Client: My target is a bacterial DUF2064 domain-containing protein: MSPKKNEKDVIAICIQEPFEDGSQMDFGVIQGAELKFLHQAFITDTVSHAFGVSDADVRLYYIDSAERKKLVKIVTDYLKKKLSGDKAKALKGKFSTIAQDKERWGIRIEKIFEDCFKAGYENILLVGSRTPTVSAEKMTQTLKMLRKSDAVFGPTPEGRYYLIGMSGNDRIKMSKFDWKSPSIYSEVGQAFTEKKLAWSEMEIWYAVETSDDLEMMARDINQFRFEGDDETSHETELVFERILERLEI

The starting minibinder has 63 residues: RLSPREFRRAARDLLSDERFYARRLRDFLERYGRPYSIRRILAYARFLFRMFMRAVRSFLAQV

Predicted structure:
Amino acid sequence: MSPKKNEKDVIAICIQEPFEDGSQMDFGVIQGAELKFLHQAFITDTVSHAFGVSDADVRLYYIDSAERKKLVKIVTDYLKKKLSGDKAKALKGKFSTIAQDKERWGIRIEKIFEDCFKAGYENILLVGSRTPTVSAEKMTQTLKMLRKSDAVFGPTPEGRYYLIGMSGNDRIKMSKFDWKSPSIYSEVGQAFTEKKLAWSEMEIWYAVETSDDLEMMARDINQFRFEGDDETSHETELVFERILERLEI
Amino acid sequence: RLSPREFRRAARDLLSDERFYARRLRDFLERYGRPYSIRRILAYARFLFRMFMRAVRSFLAQV
């Protein structure tokens, strides 16, 4: 036991653009304003899930633009209104929003890890904005695994990531990889192995990028509710239900 | 505890879930232009099976 210094945890949420480094959210007939509202719900739920993780700071990263500043203010103001009493006090000073320059995905995430390590965090969990069903429980599990590993990776079926955890320091520069590569997951894992860094793997999970992913998402949310979890993906559920009502489904 | 009508609806929903997850796996296997490893295929199949088993458990809890 090391009572003199506690490891400091942060959950860094990076708002992905609708199209970024060869990936995109394409939900078919759900476009324009509805796509924007749905993505806003994804972001709101991701931040809310991170608030549910004990003893972790939360940082929301976005590309600096008028549109993204407005989005971040809407999300932040909404979540502050929902918090009351002890929860609001517990989050005081633990949540911040941070603007980034527009850069390729690898550079954006590399700078997030550098920024968080420079700020004194020991364990850093990075998640994007296309994973509204990644619960507080999954985030907590990842941070627990990071106390025993140099990195934790959450793979998608497509060979990408839904989360990336790193501990200690920024030993692997994320910008050196081709993040468009269909084998990016194995390339990054191999780089850690070659440096003799210990890494662990979370269960495979999906990002919500296609209409089929929305069907998976709807089933997951229903299952959360059946299991008595009324909070995970709450804003996403509300917005998606309104969209489905408009489509008469 | 379910009425006959409620049971038939729950059964249809479970069959719909089975067809959905089976289609997701089939579509994954048919993506000829993407490099998939056997490890990745098995991991995704296991993930889809786990998701379907959650639906089965929900159905059984209603019966």

Where does it sit?

Consultant: Its two helices cover a helical stretch of the target, Asp212 to Phe226, and loops around Pro157 and Ile204. Residues numbered above 63 here are the target's; the rest are the binder's. All structures are computed, and each effect reflects a model's assessment of the interface, not a measurement.

Client: What does Arg40Phe do?

Consultant: Arg40, in helix 2, only grazes the Thr156 to Gly159 loop, Tyr185 and Ile204. Predicted affinity rises with the mutation. Phe40 packs against Pro155, Pro157 and Ile204, a nonpolar patch that probably suits it better than a charged side chain. This design becomes the template, the basis for further mutations and comparisons.

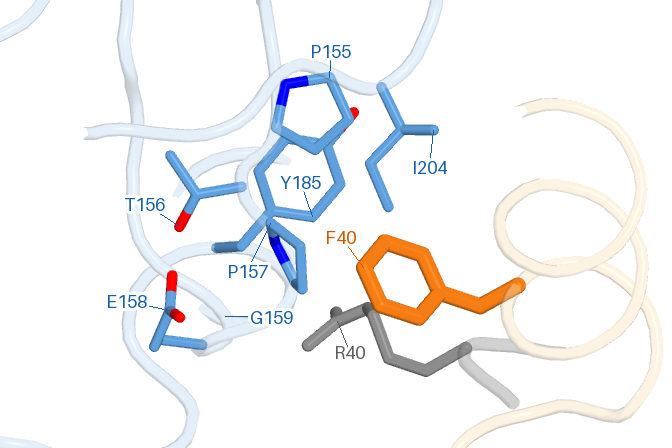
Arg40Phe, with the old side chain gray, the new one orange, and target residues including Pro155, Pro157 and Ile204 blue. Each close-up shows one of several predicted models, with close polar atoms joined by dashes; some don't hold up in repeat predictions, and the text doesn't count them.

Client: And Phe28Val?

Consultant: Phe28, in helix 1, rests on Pro157. Valine is expected to hurt, so the template stays. It makes no lasting target contact, probably being too short, and Phe40 loses Ile204.

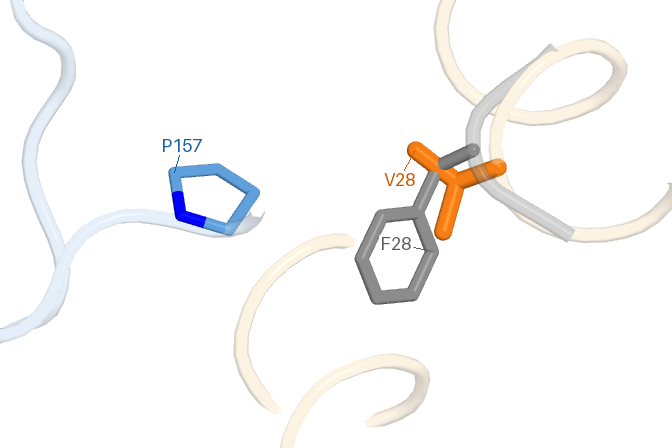
Phe28Val beside target Pro157.

Client: What about Arg34Met, in the binder's loop?

Consultant: Arg34 just brushes Pro182. Predicted affinity is about unchanged, and the mutation is not kept. Methionine finds no steady partner and a Ser16 hydrogen bond to Arg219 disappears, suggesting that neither contact matters much.

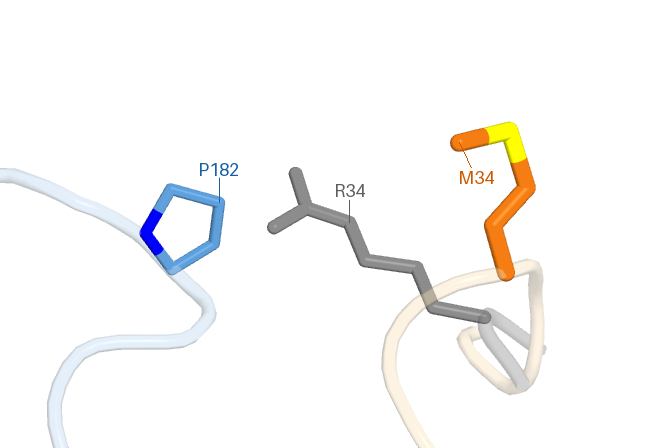
Arg34Met near target Pro182.

Client: How does Ser58Arg fare?

Consultant: Ser58, in helix 2, hydrogen-bonds to Gln223 and lies against Phe226. This design is more likely to bind, by the model, and becomes the template. Arginine keeps both contacts, perhaps covering the ring better with its long side chain. Elsewhere Tyr21 gains Arg219, while contacts including the Arg54 salt bridge to Glu227 vanish, so the cause is uncertain.

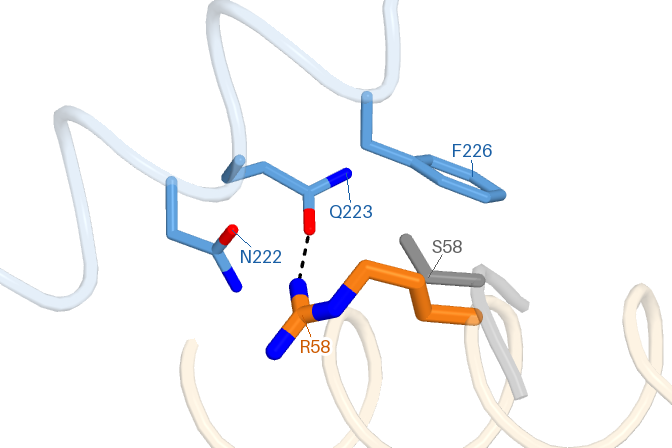
Ser58Arg with target Asn222, Gln223 and Phe226.

Client: What happens with Ala43Asn?

Consultant: Ala43, in helix 2, scarcely reaches Ile204. The mutation is predicted to be neutral and is left out. Asparagine is equally peripheral, which may explain the tolerance, although Arg24 loses its packing against Met216.

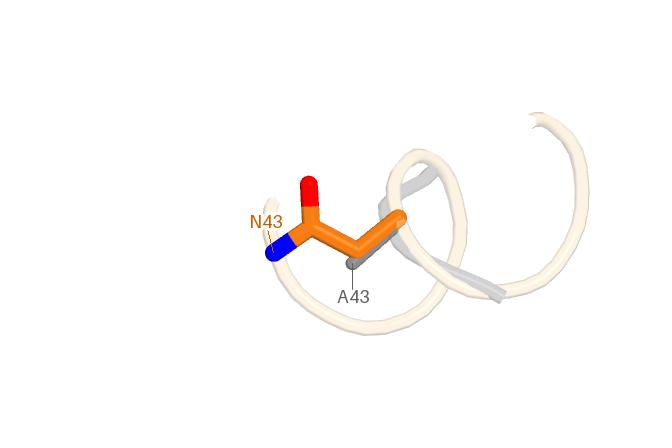
Ala43Asn, with no target residue close enough to draw.

Client: And Arg24His/Arg50Tyr together?

Consultant: Arg24, in helix 1, forms a salt bridge with Asp213, hydrogen-bonds to the Asp212 backbone and touches Met216. Arg50, in helix 2, pairs with Glu203. Predicted affinity falls, so both arginines stay. His24 only packs against Asp212 and Met216, Tyr50 skims Trp205, and the Arg31 bridge to Glu158 also goes. Losing charge pairs on an acidic surface is the likely cause, but neither mutation can be singled out.

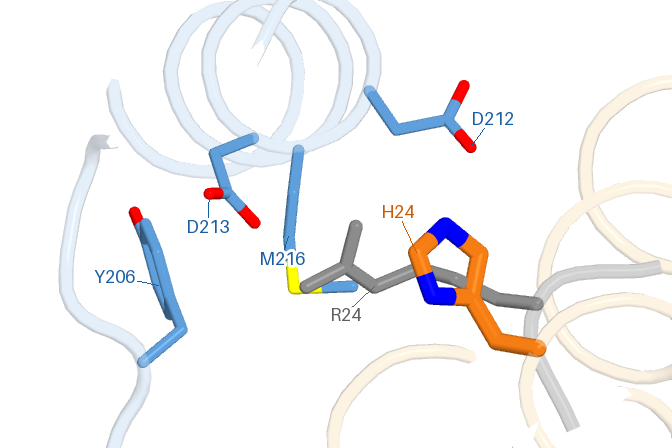
Arg24His with target Tyr206, Asp212, Asp213 and Met216.

Client: What about reversing a charge with Arg54Asp?

Consultant: Arg54, in helix 2, bridges to Asp220 and leans on Gln223. Predicted binding holds roughly level, and the template is unchanged. Aspartate keeps the Gln223 contact but loses the bridge and sits near the like-charged Glu227. New packing of Arg58 against Asn222 might compensate, though the contacts don't fully explain the tolerance.

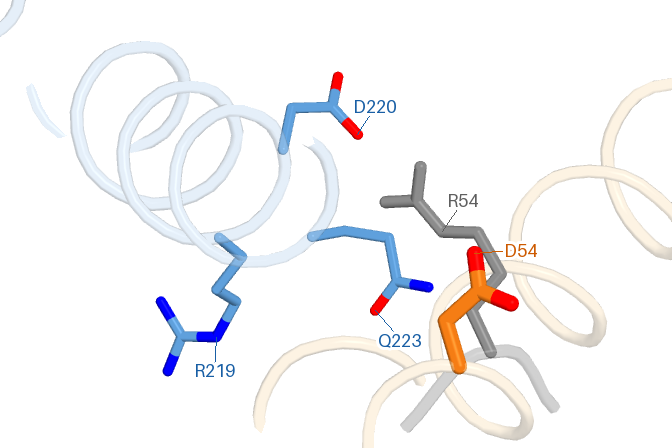
Arg54Asp with target Arg219, Asp220 and Gln223.

Client: What does Phe28Ser give?

Consultant: The template's Phe28 still lies on Pro157. Serine is predicted to weaken binding greatly and is dropped. It only grazes Pro157 and Glu158, and Arg31 loses its bridge to Glu158, though Ser16 regains its bond to Arg219. Small and polar, serine presumably replaces the ring even less well than valine.

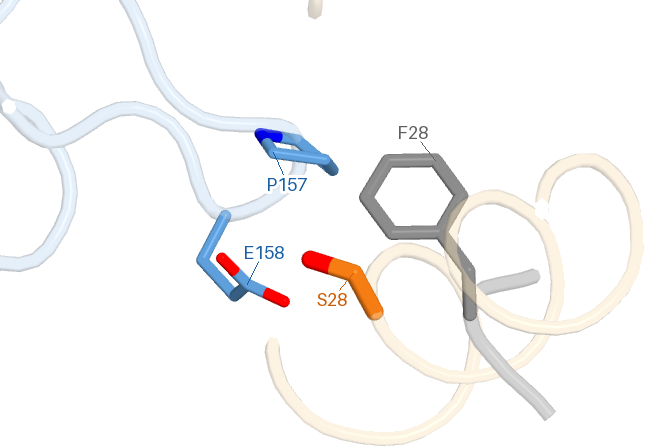
Phe28Ser beside target Pro157 and Glu158.

Client: And Ser16Asp/Phe28Tyr?

Consultant: Both are in helix 1, where Ser16 has marginal contact with Arg219 and Phe28 covers Pro157. The pair is expected to help, and this design becomes the template. Tyr28 keeps the packing and adds a hydrogen bond to the Pro157 backbone, which Tyr36 stops making. Phe40 gains Tyr185, and Arg31 loses Glu158. Asp16 hardly reaches Arg219, but could attract it from a distance. Either mutation may be responsible.

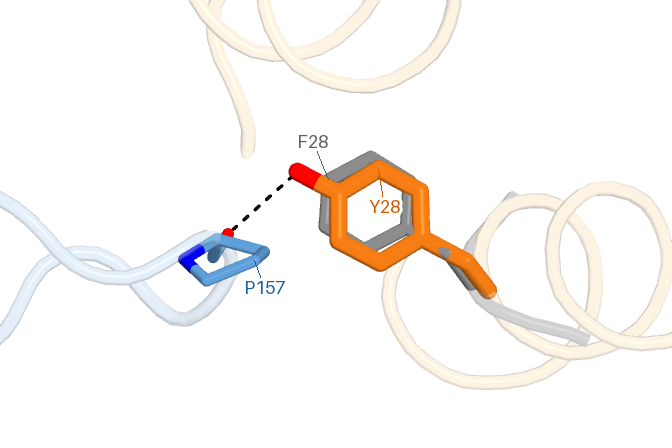
Phe28Tyr beside target Pro157.

Client: How about Tyr36Leu?

Consultant: Tyr36, in the binder's loop, packs against Glu158. Predicted affinity falls sharply, so tyrosine stays. Leucine merely brushes Gly159, and Arg58 loses its packing against Gln223, although Phe40 gains Pro157. The larger ring may help seat the binder on this target loop.

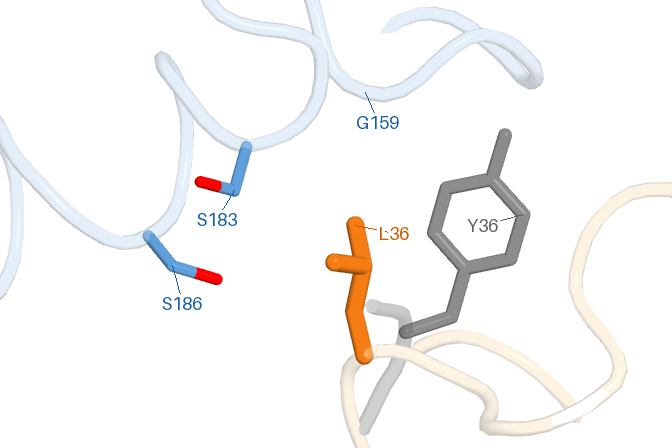
Tyr36Leu near target Gly159, Ser183 and Ser186, with the old binder laid onto the new pose.

Client: What follows from Asp17His?

Consultant: Asp17, in helix 1, forms a salt bridge with Arg219. The design is far less likely to bind, by the model, and is set aside. It has no reliable placement, so new contacts can't be read. A mostly neutral histidine probably cannot replace the charge pair.

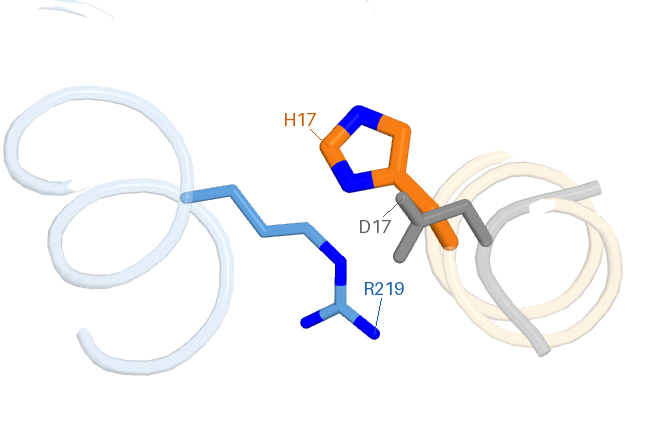
Asp17His near target Arg219, with the variant laid onto the template's pose.

Client: And Arg23Asn?

Consultant: Arg23, also in helix 1, pairs with Asp212. Predicted affinity hardly moves, and the template stands. Asparagine has no steady target contact, so this bridge seems dispensable, perhaps because water competes for it.

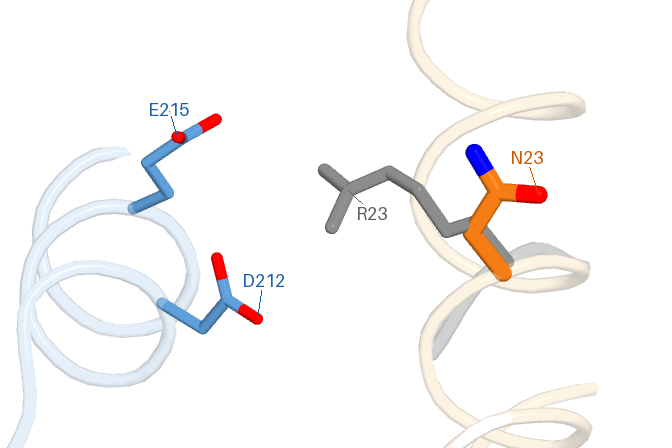
Arg23Asn with target Asp212 and Glu215.

Client: What about its neighbor, with Arg24Asp?

Consultant: Arg24 bridges to Asp213 and lies along Met216. The mutation is expected to hurt badly and is not adopted. No trustworthy pose emerges, plausibly because aspartate removes the bridge and brings negative charge toward Asp212 and Asp213.

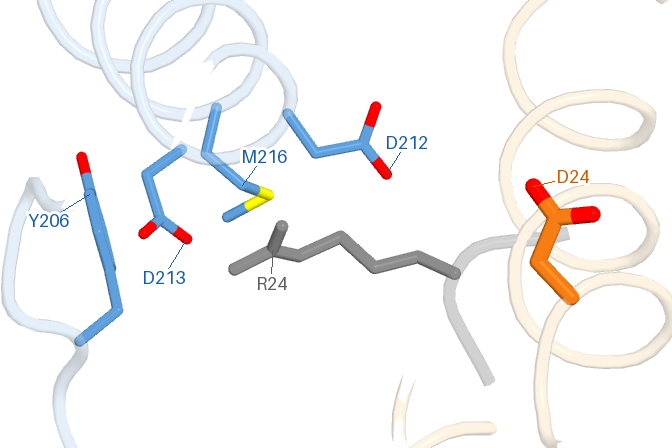
Arg24Asp laid onto the template's pose, with target Tyr206, Asp212, Asp213 and Met216.

Client: How does Asp17His/Ala55Lys do?

Consultant: Asp17 pairs with Arg219, while Ala55, in helix 2, has no stable target contact. Predicted binding weakens drastically, and neither mutation is kept. The model again cannot place the binder with confidence. Asp17His alone does that, so we learn only that Lys55 does not rescue it.

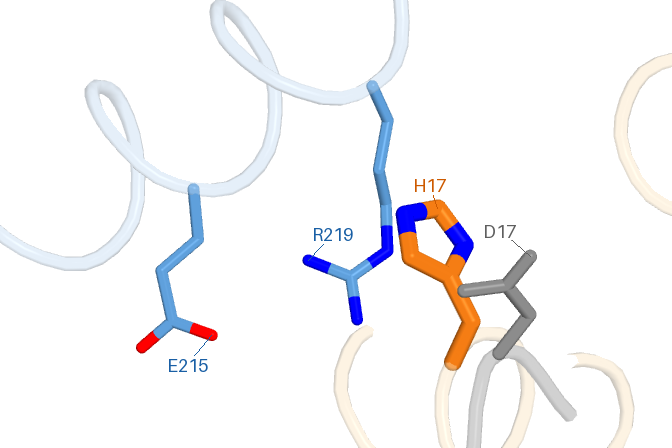
Asp17His laid onto the template's pose, with target Glu215 and Arg219.

Client: And Arg58Tyr?

Consultant: Arg58 hydrogen-bonds to Gln223 and packs against both it and Phe226. Predicted affinity falls steeply, so arginine remains. The pose is too uncertain to give contacts. Since serine and arginine both bond to Gln223, a rigid, bulky ring may simply fit poorly here.

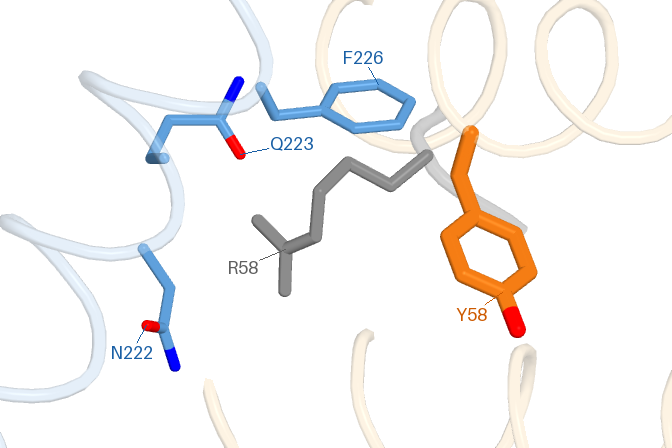
Arg58Tyr with target Asn222, Gln223 and Phe226.

Client: What does Phe40Leu change?

Consultant: Phe40 now rests against Pro155 and Tyr185. By the model, the design is about as likely to bind, and the template keeps phenylalanine. Leucine retains Pro155 while Ala43 gains Ile204, suggesting that nonpolar bulk suffices without a ring.

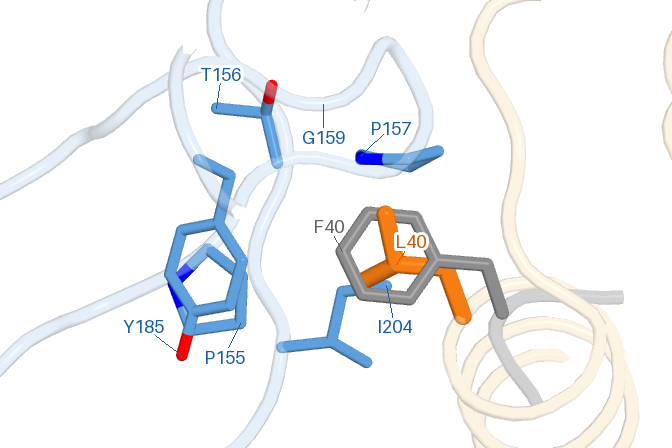
Phe40Leu with target residues including Pro155, Pro157, Tyr185 and Ile204.

Client: Which design is best overall?

Consultant: The one carrying Ser16Asp/Phe28Tyr/Arg40Phe/Ser58Arg, with a confidently modelled interface and predicted affinity far above the start: RLSPREFRRAARDLLDDERFYARRLRDYLERYGRPYSIRFILAYARFLFRMFMRAVRRFLAQV

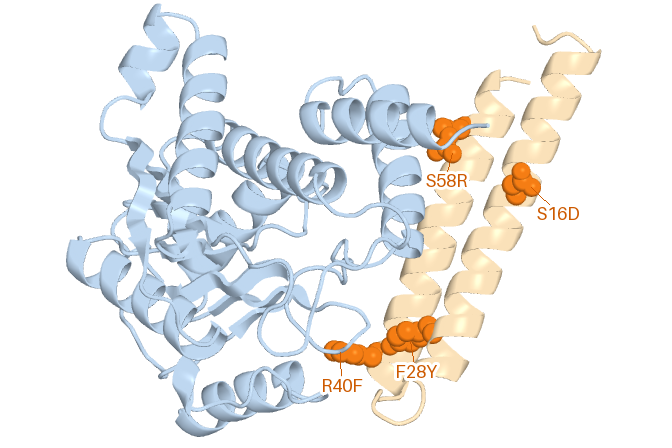
The final complex, with the target pale blue, the binder pale orange and side chains differing from the start as orange spheres.

Client: So what does this target want from a binder?

Consultant: The predictions favor matched charges in helix 1: Asp17 facing Arg219, and Arg24 facing Asp213. At the target's Pro157 loop they favor aromatic rings at binder positions 28 and 36, with a nonpolar side chain at 40. At 58 they favor arginine against Gln223 and Phe226. Phe20, Tyr21, Phe47 and Met51 surround Met216 in the model, but no mutation tests them.

Positions 23, 34, 43 and 54 tolerate the substitutions tried, so not every salt bridge counts equally. The predictions argue against removing the acid at 17, putting one at 24, shrinking 28 or 36, or placing tyrosine at 58.